# Residue replacements in a nanobody against an Ignavibacteria nucleotidyltransferase family protein

Target, a nucleotidyltransferase family protein from an Ignavibacteria bacterium: MTEELDTLRRVVGKLEEGGFNYMLTGSMAMGFYSIPRMTRHSDIVIVLSDKDIGKFVRLFEEDFFVDEYMVRESWNSKLMFNIFDKKSLFKIDFIIMQNENYEVLKFERKRRFTFEGFEINVISIEDLIVSKLFWARNSESQSS

Starting nanobody: EVQLVESGGGLVQAGGSLRLSCVASGIIIELHLMAWYRQPPGNERDWVATINREKLTYADSVKGRFTVSRDNAKNTLYLQMNSLEPEDTATYYCWDMETEIWGQGTLVTVSS

Structure prediction before any mutation:
């Protein structure tokens, strides 16, 4: 198992232990649909309420760089925060799910994969394609 | 532009002490999660210590020997290294979480 997949496995394990609703999106999710990509981070959409921020931080803080102040600020204003695996420095970007009709539909359509001895929730291929097109327009990155 | 500049590395005998500095510009380090990493010759970078506001954490291999601190007036992060061992030989880097910027590193060599 690569360091990136080991980081992802541990993150997913903690999210499931804590009862958080989440789904993998972005370039790492492409790999689950037979489009292998090299990536420097994973993107996870998470349902996170203000009251659960403390629990989230406690689940991750031993093994990950996570800053409760930054999570709370991002919850209030930015809607995205990141954590870093202390061991690998692999980055996880958490996108806080907005309670909007399309966002809810994406969560309802998420798929469950079994991969290398762990299970993971992943954005549907349809919604992944839409998200990739949207991101390509906004970031104008030459890396794919 | 954000820059981190480490200094204070050098050659020291086992059992000795050394203090590393990381001077920051372009950020106010008091408000940031920052870390020290080290890269032993021919190996990957390993986490050493973290400072996040008042919270300090350390890798097991350095607990009780290393202390991280900062001087907010000088915008400088420190790593005090005591009871140094040959296994502590590495290039030491400071890192800022929010910007993901590394310093250039400072070499520490611990002779037996």
């Amino acid at each position: 198992m690569t360091e990136e997949l080991d980081t992802l496995r541990r993150v997913v394990g903690k999210l499931e232990e804590g009862g958080f609703n989440y789904m993998l999106t972005g370039s790492m999710a492409m790999g689950f649909y037979s489009i292998p990509r090299m990536t420097r981070h994973s993107d996870i959409v998470i349902v996170l309420s203000d009251k659960d921020i403390g629990k989230f931080v406690r689940l991750f803080e031993e093994d990950f760089f996570v800053d409760e102040y930054m999570v709370r600020e991002s919850w209030n204003s930015k809607l995205m925060f990141n954590i870093f695996d202390k061991k690998s420095l692999f980055k996880i970007d958490f996108i806080i799910m907005q309670n909007e009709n399309y966002e809810v539909l994406k969560f309802e359509r998420k798929r469950r994969f079994t991969f290398e001895g762990f299970e993971i929730n992943v954005i549907s291929i349809e919604d992944l394609i839409v998200s990739k097109l949207f991101w390509a327009r906004n970031s104008e990155s030459q890396s794919s | 532009e954000v820059q981190l500049v480490e200094s204070g590395g050098g050659l020291v005998q086992a059992g000795g002490s050394l203090r590393l500095s990381c001077v920051a510009s372009g950020i106010i380090i008091e408000l940031h999660l920052m870390a020290w990493y080290r890269q032993p010759p021919g190996n990957e970078r390993d986490w050493v210590a973290t400072i996040n506001r008042e919270k300090l954490t350390y890798a097991d291999s350095v607990k009780g020997r290393f202390t991280v601190s900062r001087d907010n007036a000088k915008n400088t992060l420190y790593l005090q290294m005591n009871s140094l061992e040959p296994e502590d030989t590495a290039t030491y880097y400071c890192w800022d979480m929010e910007t993901e910027i590394w310093g250039q590193g400072t070499l520490v060599t611990v002779s037996s």

The target site combined hydrophobic Phe65, Phe84 and Leu89 with charged Glu61, Glu62, Asp67, Lys86 and Lys91. All structures and effects reported here were computed, not measured. Numbering is sequential along each chain, not by an antibody scheme. Each mutant carried one nanobody replacement and was compared with the working design, the best up to that point.

## Ala35 to Lys

Ala35, in CDR1, lay against target Phe65. Owing to its replacement with Lys, the predicted complex weakened greatly. No reliable pose emerged, probably because a long, charged side chain could not fit against the ring.

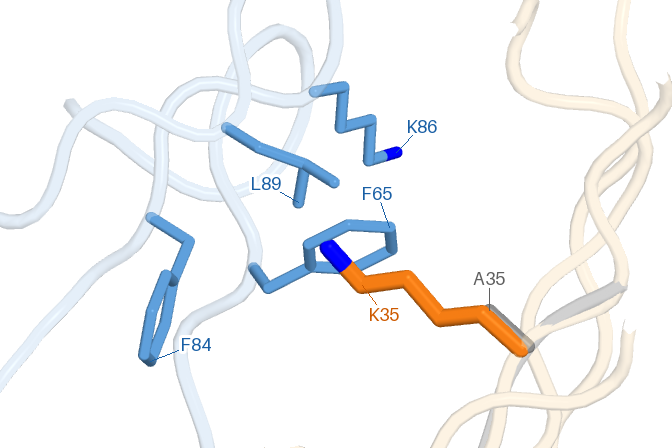
Ala35 (gray) to Lys (orange), overlaid on the earlier pose, with target Phe65, Phe84, Lys86 and Leu89 (blue). In every panel, a dashed line is a polar contact in that particular model; some don't hold up in repeat predictions, and the text doesn't count them.

## Thr50 to Leu

Thr50, in CDR2, also touched target Phe65. When Leu was introduced, predicted binding was much looser. The pose became uncertain, suggesting that a bulkier, nonpolar residue was ill suited here.

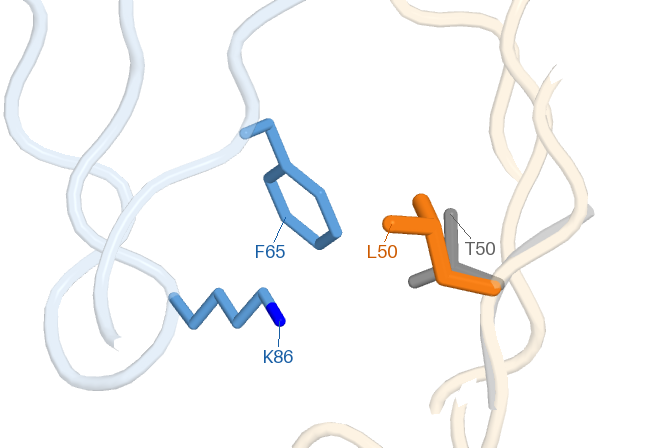
Thr50 to Leu, overlaid on the earlier pose, with target Phe65 and Lys86.

## Glu98 to Phe

Glu98, in CDR3, had no consistent target contact. The Phe mutant was predicted to perform on a par with the working design and was not kept. Its ring reached target Met70, a contact that apparently added little.

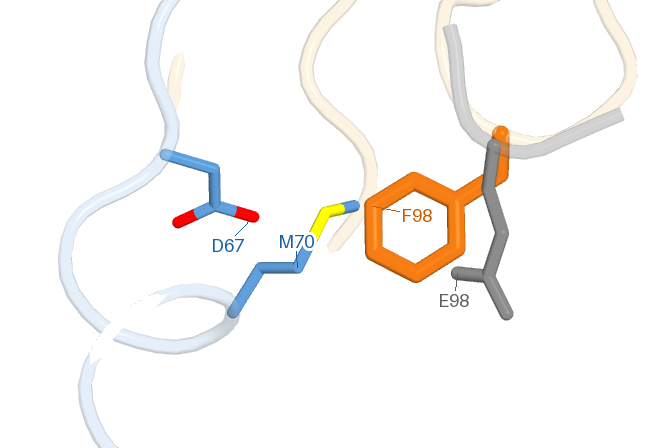
Glu98 to Phe, with target Asp67 and Met70.

## Thr50 to Phe

With Phe installed in place of Thr50, against target Phe65, the nanobody was predicted to be a far inferior binder. Its placement was unresolved. Like Leu, Phe probably brought too much nonpolar bulk.

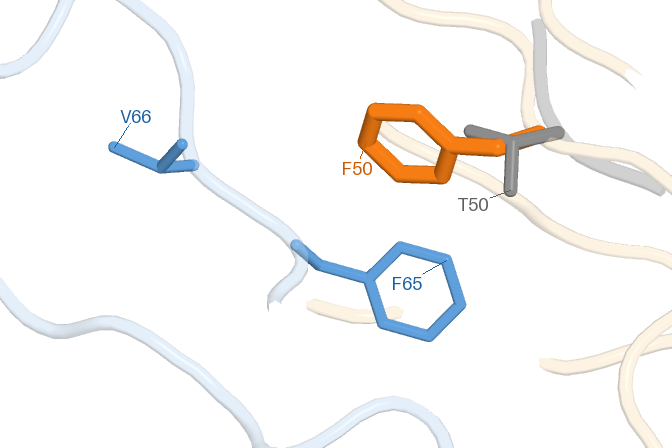
Thr50 to Phe, with target Phe65 and Val66.

## Leu33 to Phe

Leu33, in CDR1, was another neighbor of target Phe65. With Phe there, predicted binding went down. No dependable pose was found; the rigid ring may have fitted less well than Leu.

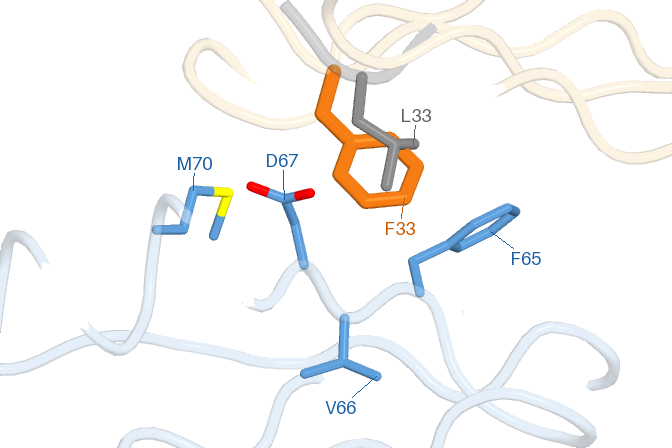
Leu33 to Phe, with target Phe65, Val66, Asp67 and Met70.

## Thr57 to Phe

Thr57, in CDR2, only grazed target Lys86. Owing to its replacement with Phe, the modelled complex strengthened, and this mutant became the working design. The ring rested on target Glu61 and Glu62, plausibly covering nonpolar parts of their side chains that Thr could not reach.

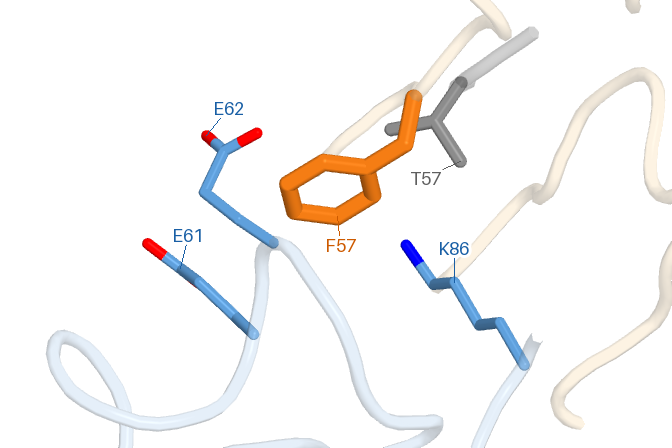
Thr57 to Phe, with target Glu61, Glu62 and Lys86.

## Met97 to Val

Met97, in CDR3, contacted target Phe65, Met70 and Phe84 in the working design. When Val was introduced, predicted binding held about steady, and Met was retained. Val lost target Met70 but kept both aromatic contacts, which presumably mattered more.

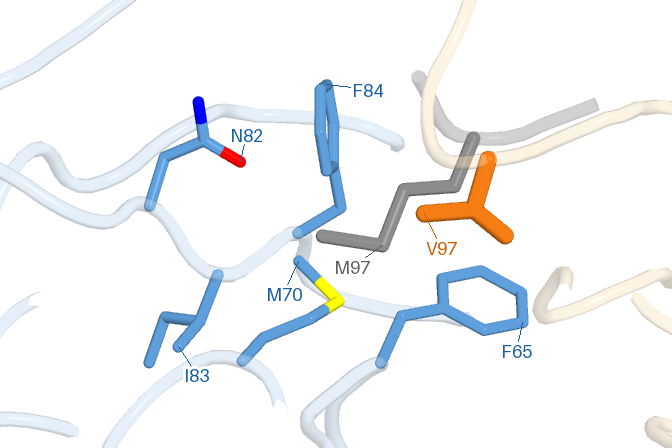
Met97 to Val, with target Phe65, Met70 and Phe84.

## Thr50 to Leu, revisited

Thr50, still touching target Phe65, was replaced with Leu in the design carrying Phe57. This mutant was predicted to perform far worse than the working design. Again no pose was reliable, suggesting that the mismatch was local.

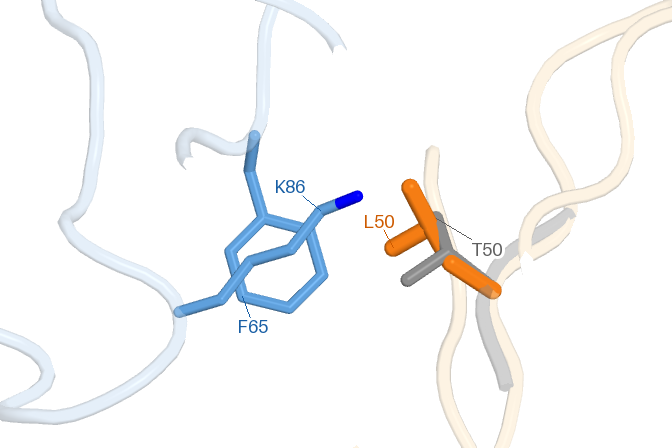
Thr50 to Leu, overlaid on the earlier pose, with target Phe65 and Lys86.

## Phe57 to Tyr

Phe57 lay across target Glu61 and Glu62. With Tyr installed, the nanobody was predicted to be an inferior binder. Tyr hydrogen-bonded to target Glu61 instead, and a salt bridge that had appeared between nanobody Arg53 and target Asp67 was lost. The hydrogen bond apparently did not compensate for the lost packing.

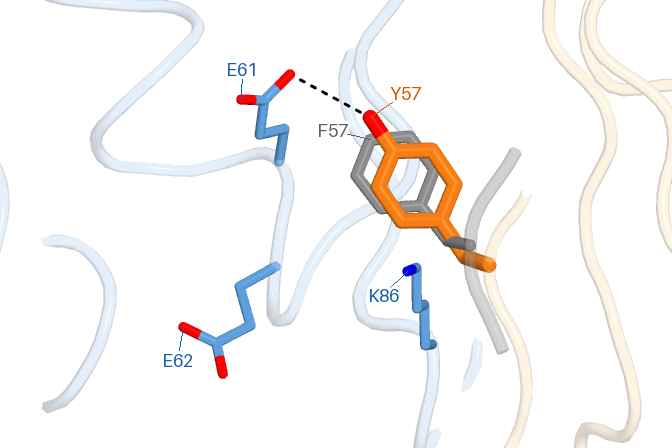
Phe57 to Tyr, with target Glu61, Glu62 and Lys86.

## Glu30 to Gly

Glu30, in CDR1, made no lasting target contact. With Gly there, predicted binding went up, and the replacement was carried forward. Gly made no steady contact either, while nanobody Arg53 lost its salt bridge to target Asp67 and nanobody Phe57 lost touch with target Glu62. The contacts did not explain the gain.

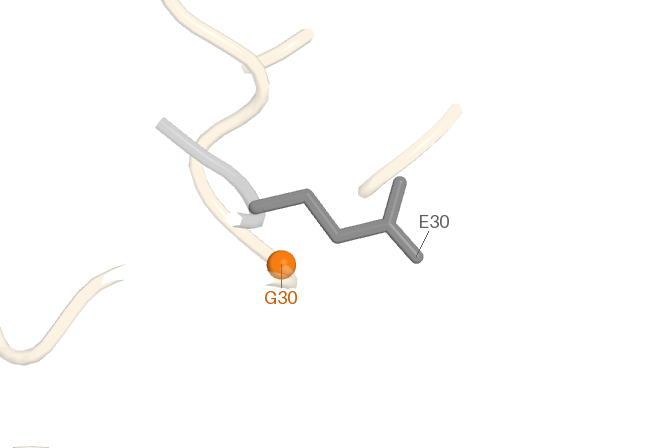
Glu30 to Gly, with no target residue close enough to be drawn.

## Lys55 to Leu

Lys55, in CDR2, formed a salt bridge with target Glu61. Owing to its replacement with Leu, the predicted complex weakened sharply. The pose was no longer well defined, probably because uncharged Leu could not supply that ion pair.

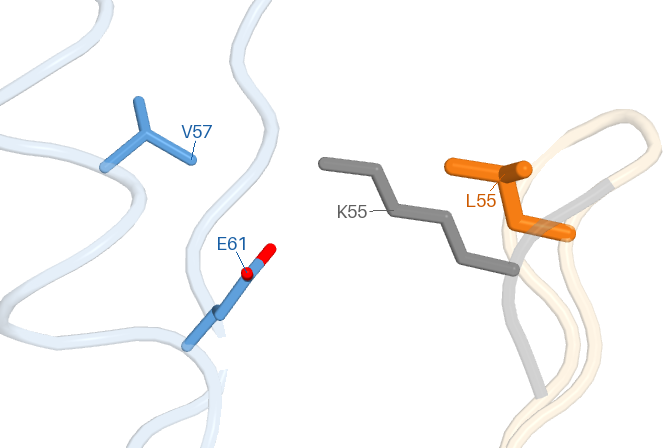
Lys55 to Leu, with target Val57 and Glu61.

## Trp95 to Tyr

Trp95, in CDR3, spanned target Phe65, Phe84 and Leu89. When Tyr was introduced, predicted binding was much looser. No convincing pose remained; the smaller, more polar ring probably could not cover this hydrophobic patch.

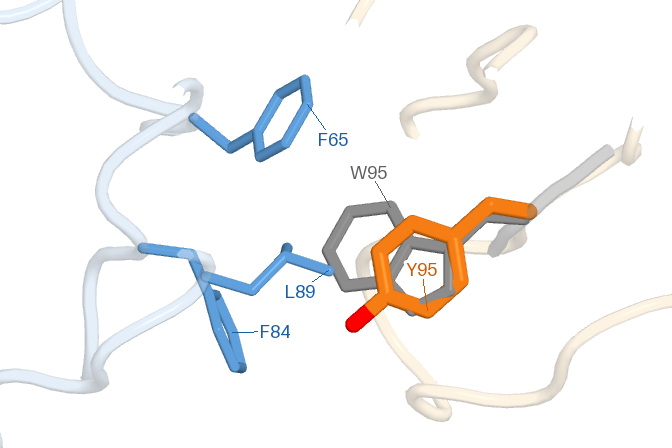
Trp95 to Tyr, overlaid on the earlier pose, with target Phe65, Phe84 and Leu89.

## Asn52 to Gln

Asn52, in CDR2, initially hydrogen-bonded to target Asp67 but by now only brushed it and Val66. The Gln mutant was predicted to perform far worse than the working design. Gln hydrogen-bonded to the target's Val66 backbone and pressed against Asp67. Nanobody Arg53 regained its salt bridge to target Asp67, while nanobody Met97 lost target Met70. These mostly added contacts did not account for the drop, although the longer side chain may have strained the fit.

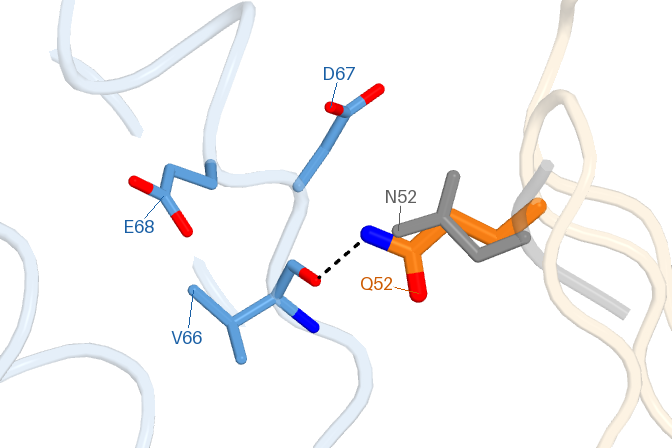
Asn52 to Gln, with target Val66, Asp67 and Glu68.

## Met97 to Trp

Met97 lay against target Phe65, Met70 and Phe84. With Trp installed, the nanobody was predicted to be a far inferior binder. It had no trustworthy pose, suggesting that a space that accepted Met or Val was too small for an indole.

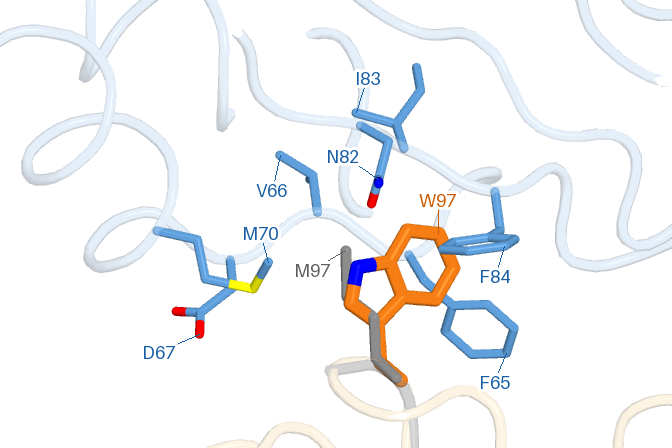
Met97 to Trp, overlaid on the earlier pose, with target Phe65, Met70 and Phe84.

## Thr50 to Asp

Thr50, in contact with target Phe65, was replaced with Asp. Predicted binding went up greatly, and this mutant became the working design. Asp kept that contact and formed a salt bridge with target Lys86. Nanobody Phe57 regained target Glu62, while nanobody Met97 lost target Met70. A compact carboxylate probably complemented the lysine in a way that Thr, Leu and Phe could not.

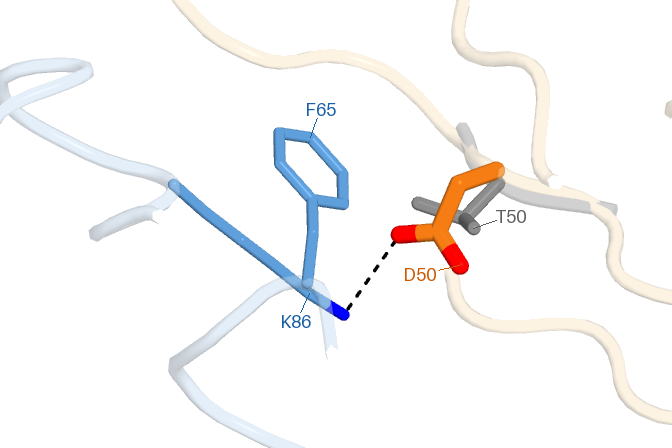
Thr50 to Asp, with target Phe65 and Lys86.

## Glu98 to Phe, revisited

Glu98, still without a regular target contact, was again replaced with Phe. The predicted complex stayed about as strong as before, and Glu was retained. This time Phe found no steady partner. Nanobody Asn52 gained a hydrogen bond to the target's Val66 backbone, and nanobody Arg53 bridged to target Asp67, neither with evident benefit.

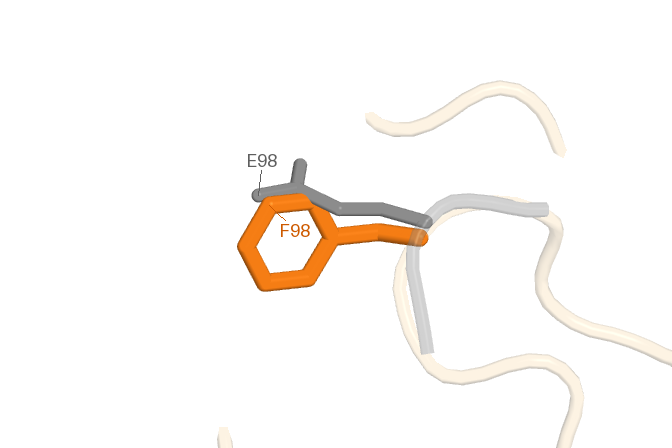
Glu98 to Phe, with no target residue close enough to be drawn.

## Final design and target preferences

The best design combined Thr57 to Phe, Glu30 to Gly and Thr50 to Asp. Its interface was confidently modelled, and it was predicted to bind far better than the starting nanobody.

Final sequence: EVQLVESGGGLVQAGGSLRLSCVASGIIIGLHLMAWYRQPPGNERDWVADINREKLFYADSVKGRFTVSRDNAKNTLYLQMNSLEPEDTATYYCWDMETEIWGQGTLVTVSS

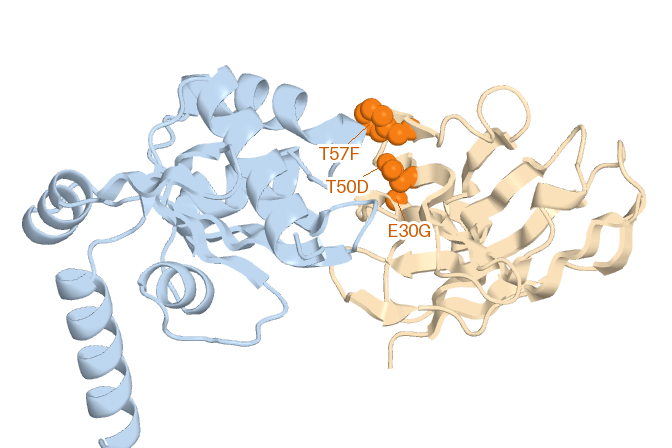
The final complex, with the target pale blue, the nanobody pale orange and the replaced side chains as orange spheres.

The predictions favored close packing around target Phe65, Phe84 and Leu89. This came from nanobody Leu33, a small Ala35, a broad Trp95 and a moderately sized Met or Val at 97, supported by the untested framework aromatics Tyr37, Trp47 and Trp102.

Around this core they favored complementary charges, with nanobody Asp50 facing target Lys86 and nanobody Lys55 facing target Glu61. Nanobody Glu100 also paired with target Lys91 but was never varied. In the nanobody, Phe was preferred to Thr or Tyr at 57, and Gly to Glu at 30, while Phe at 98 made little difference.

The predictions argued against added bulk at nanobody positions 33, 35, 52 and 97, large nonpolar residues at 50, a smaller ring at 95, and loss of the positive charge at 55.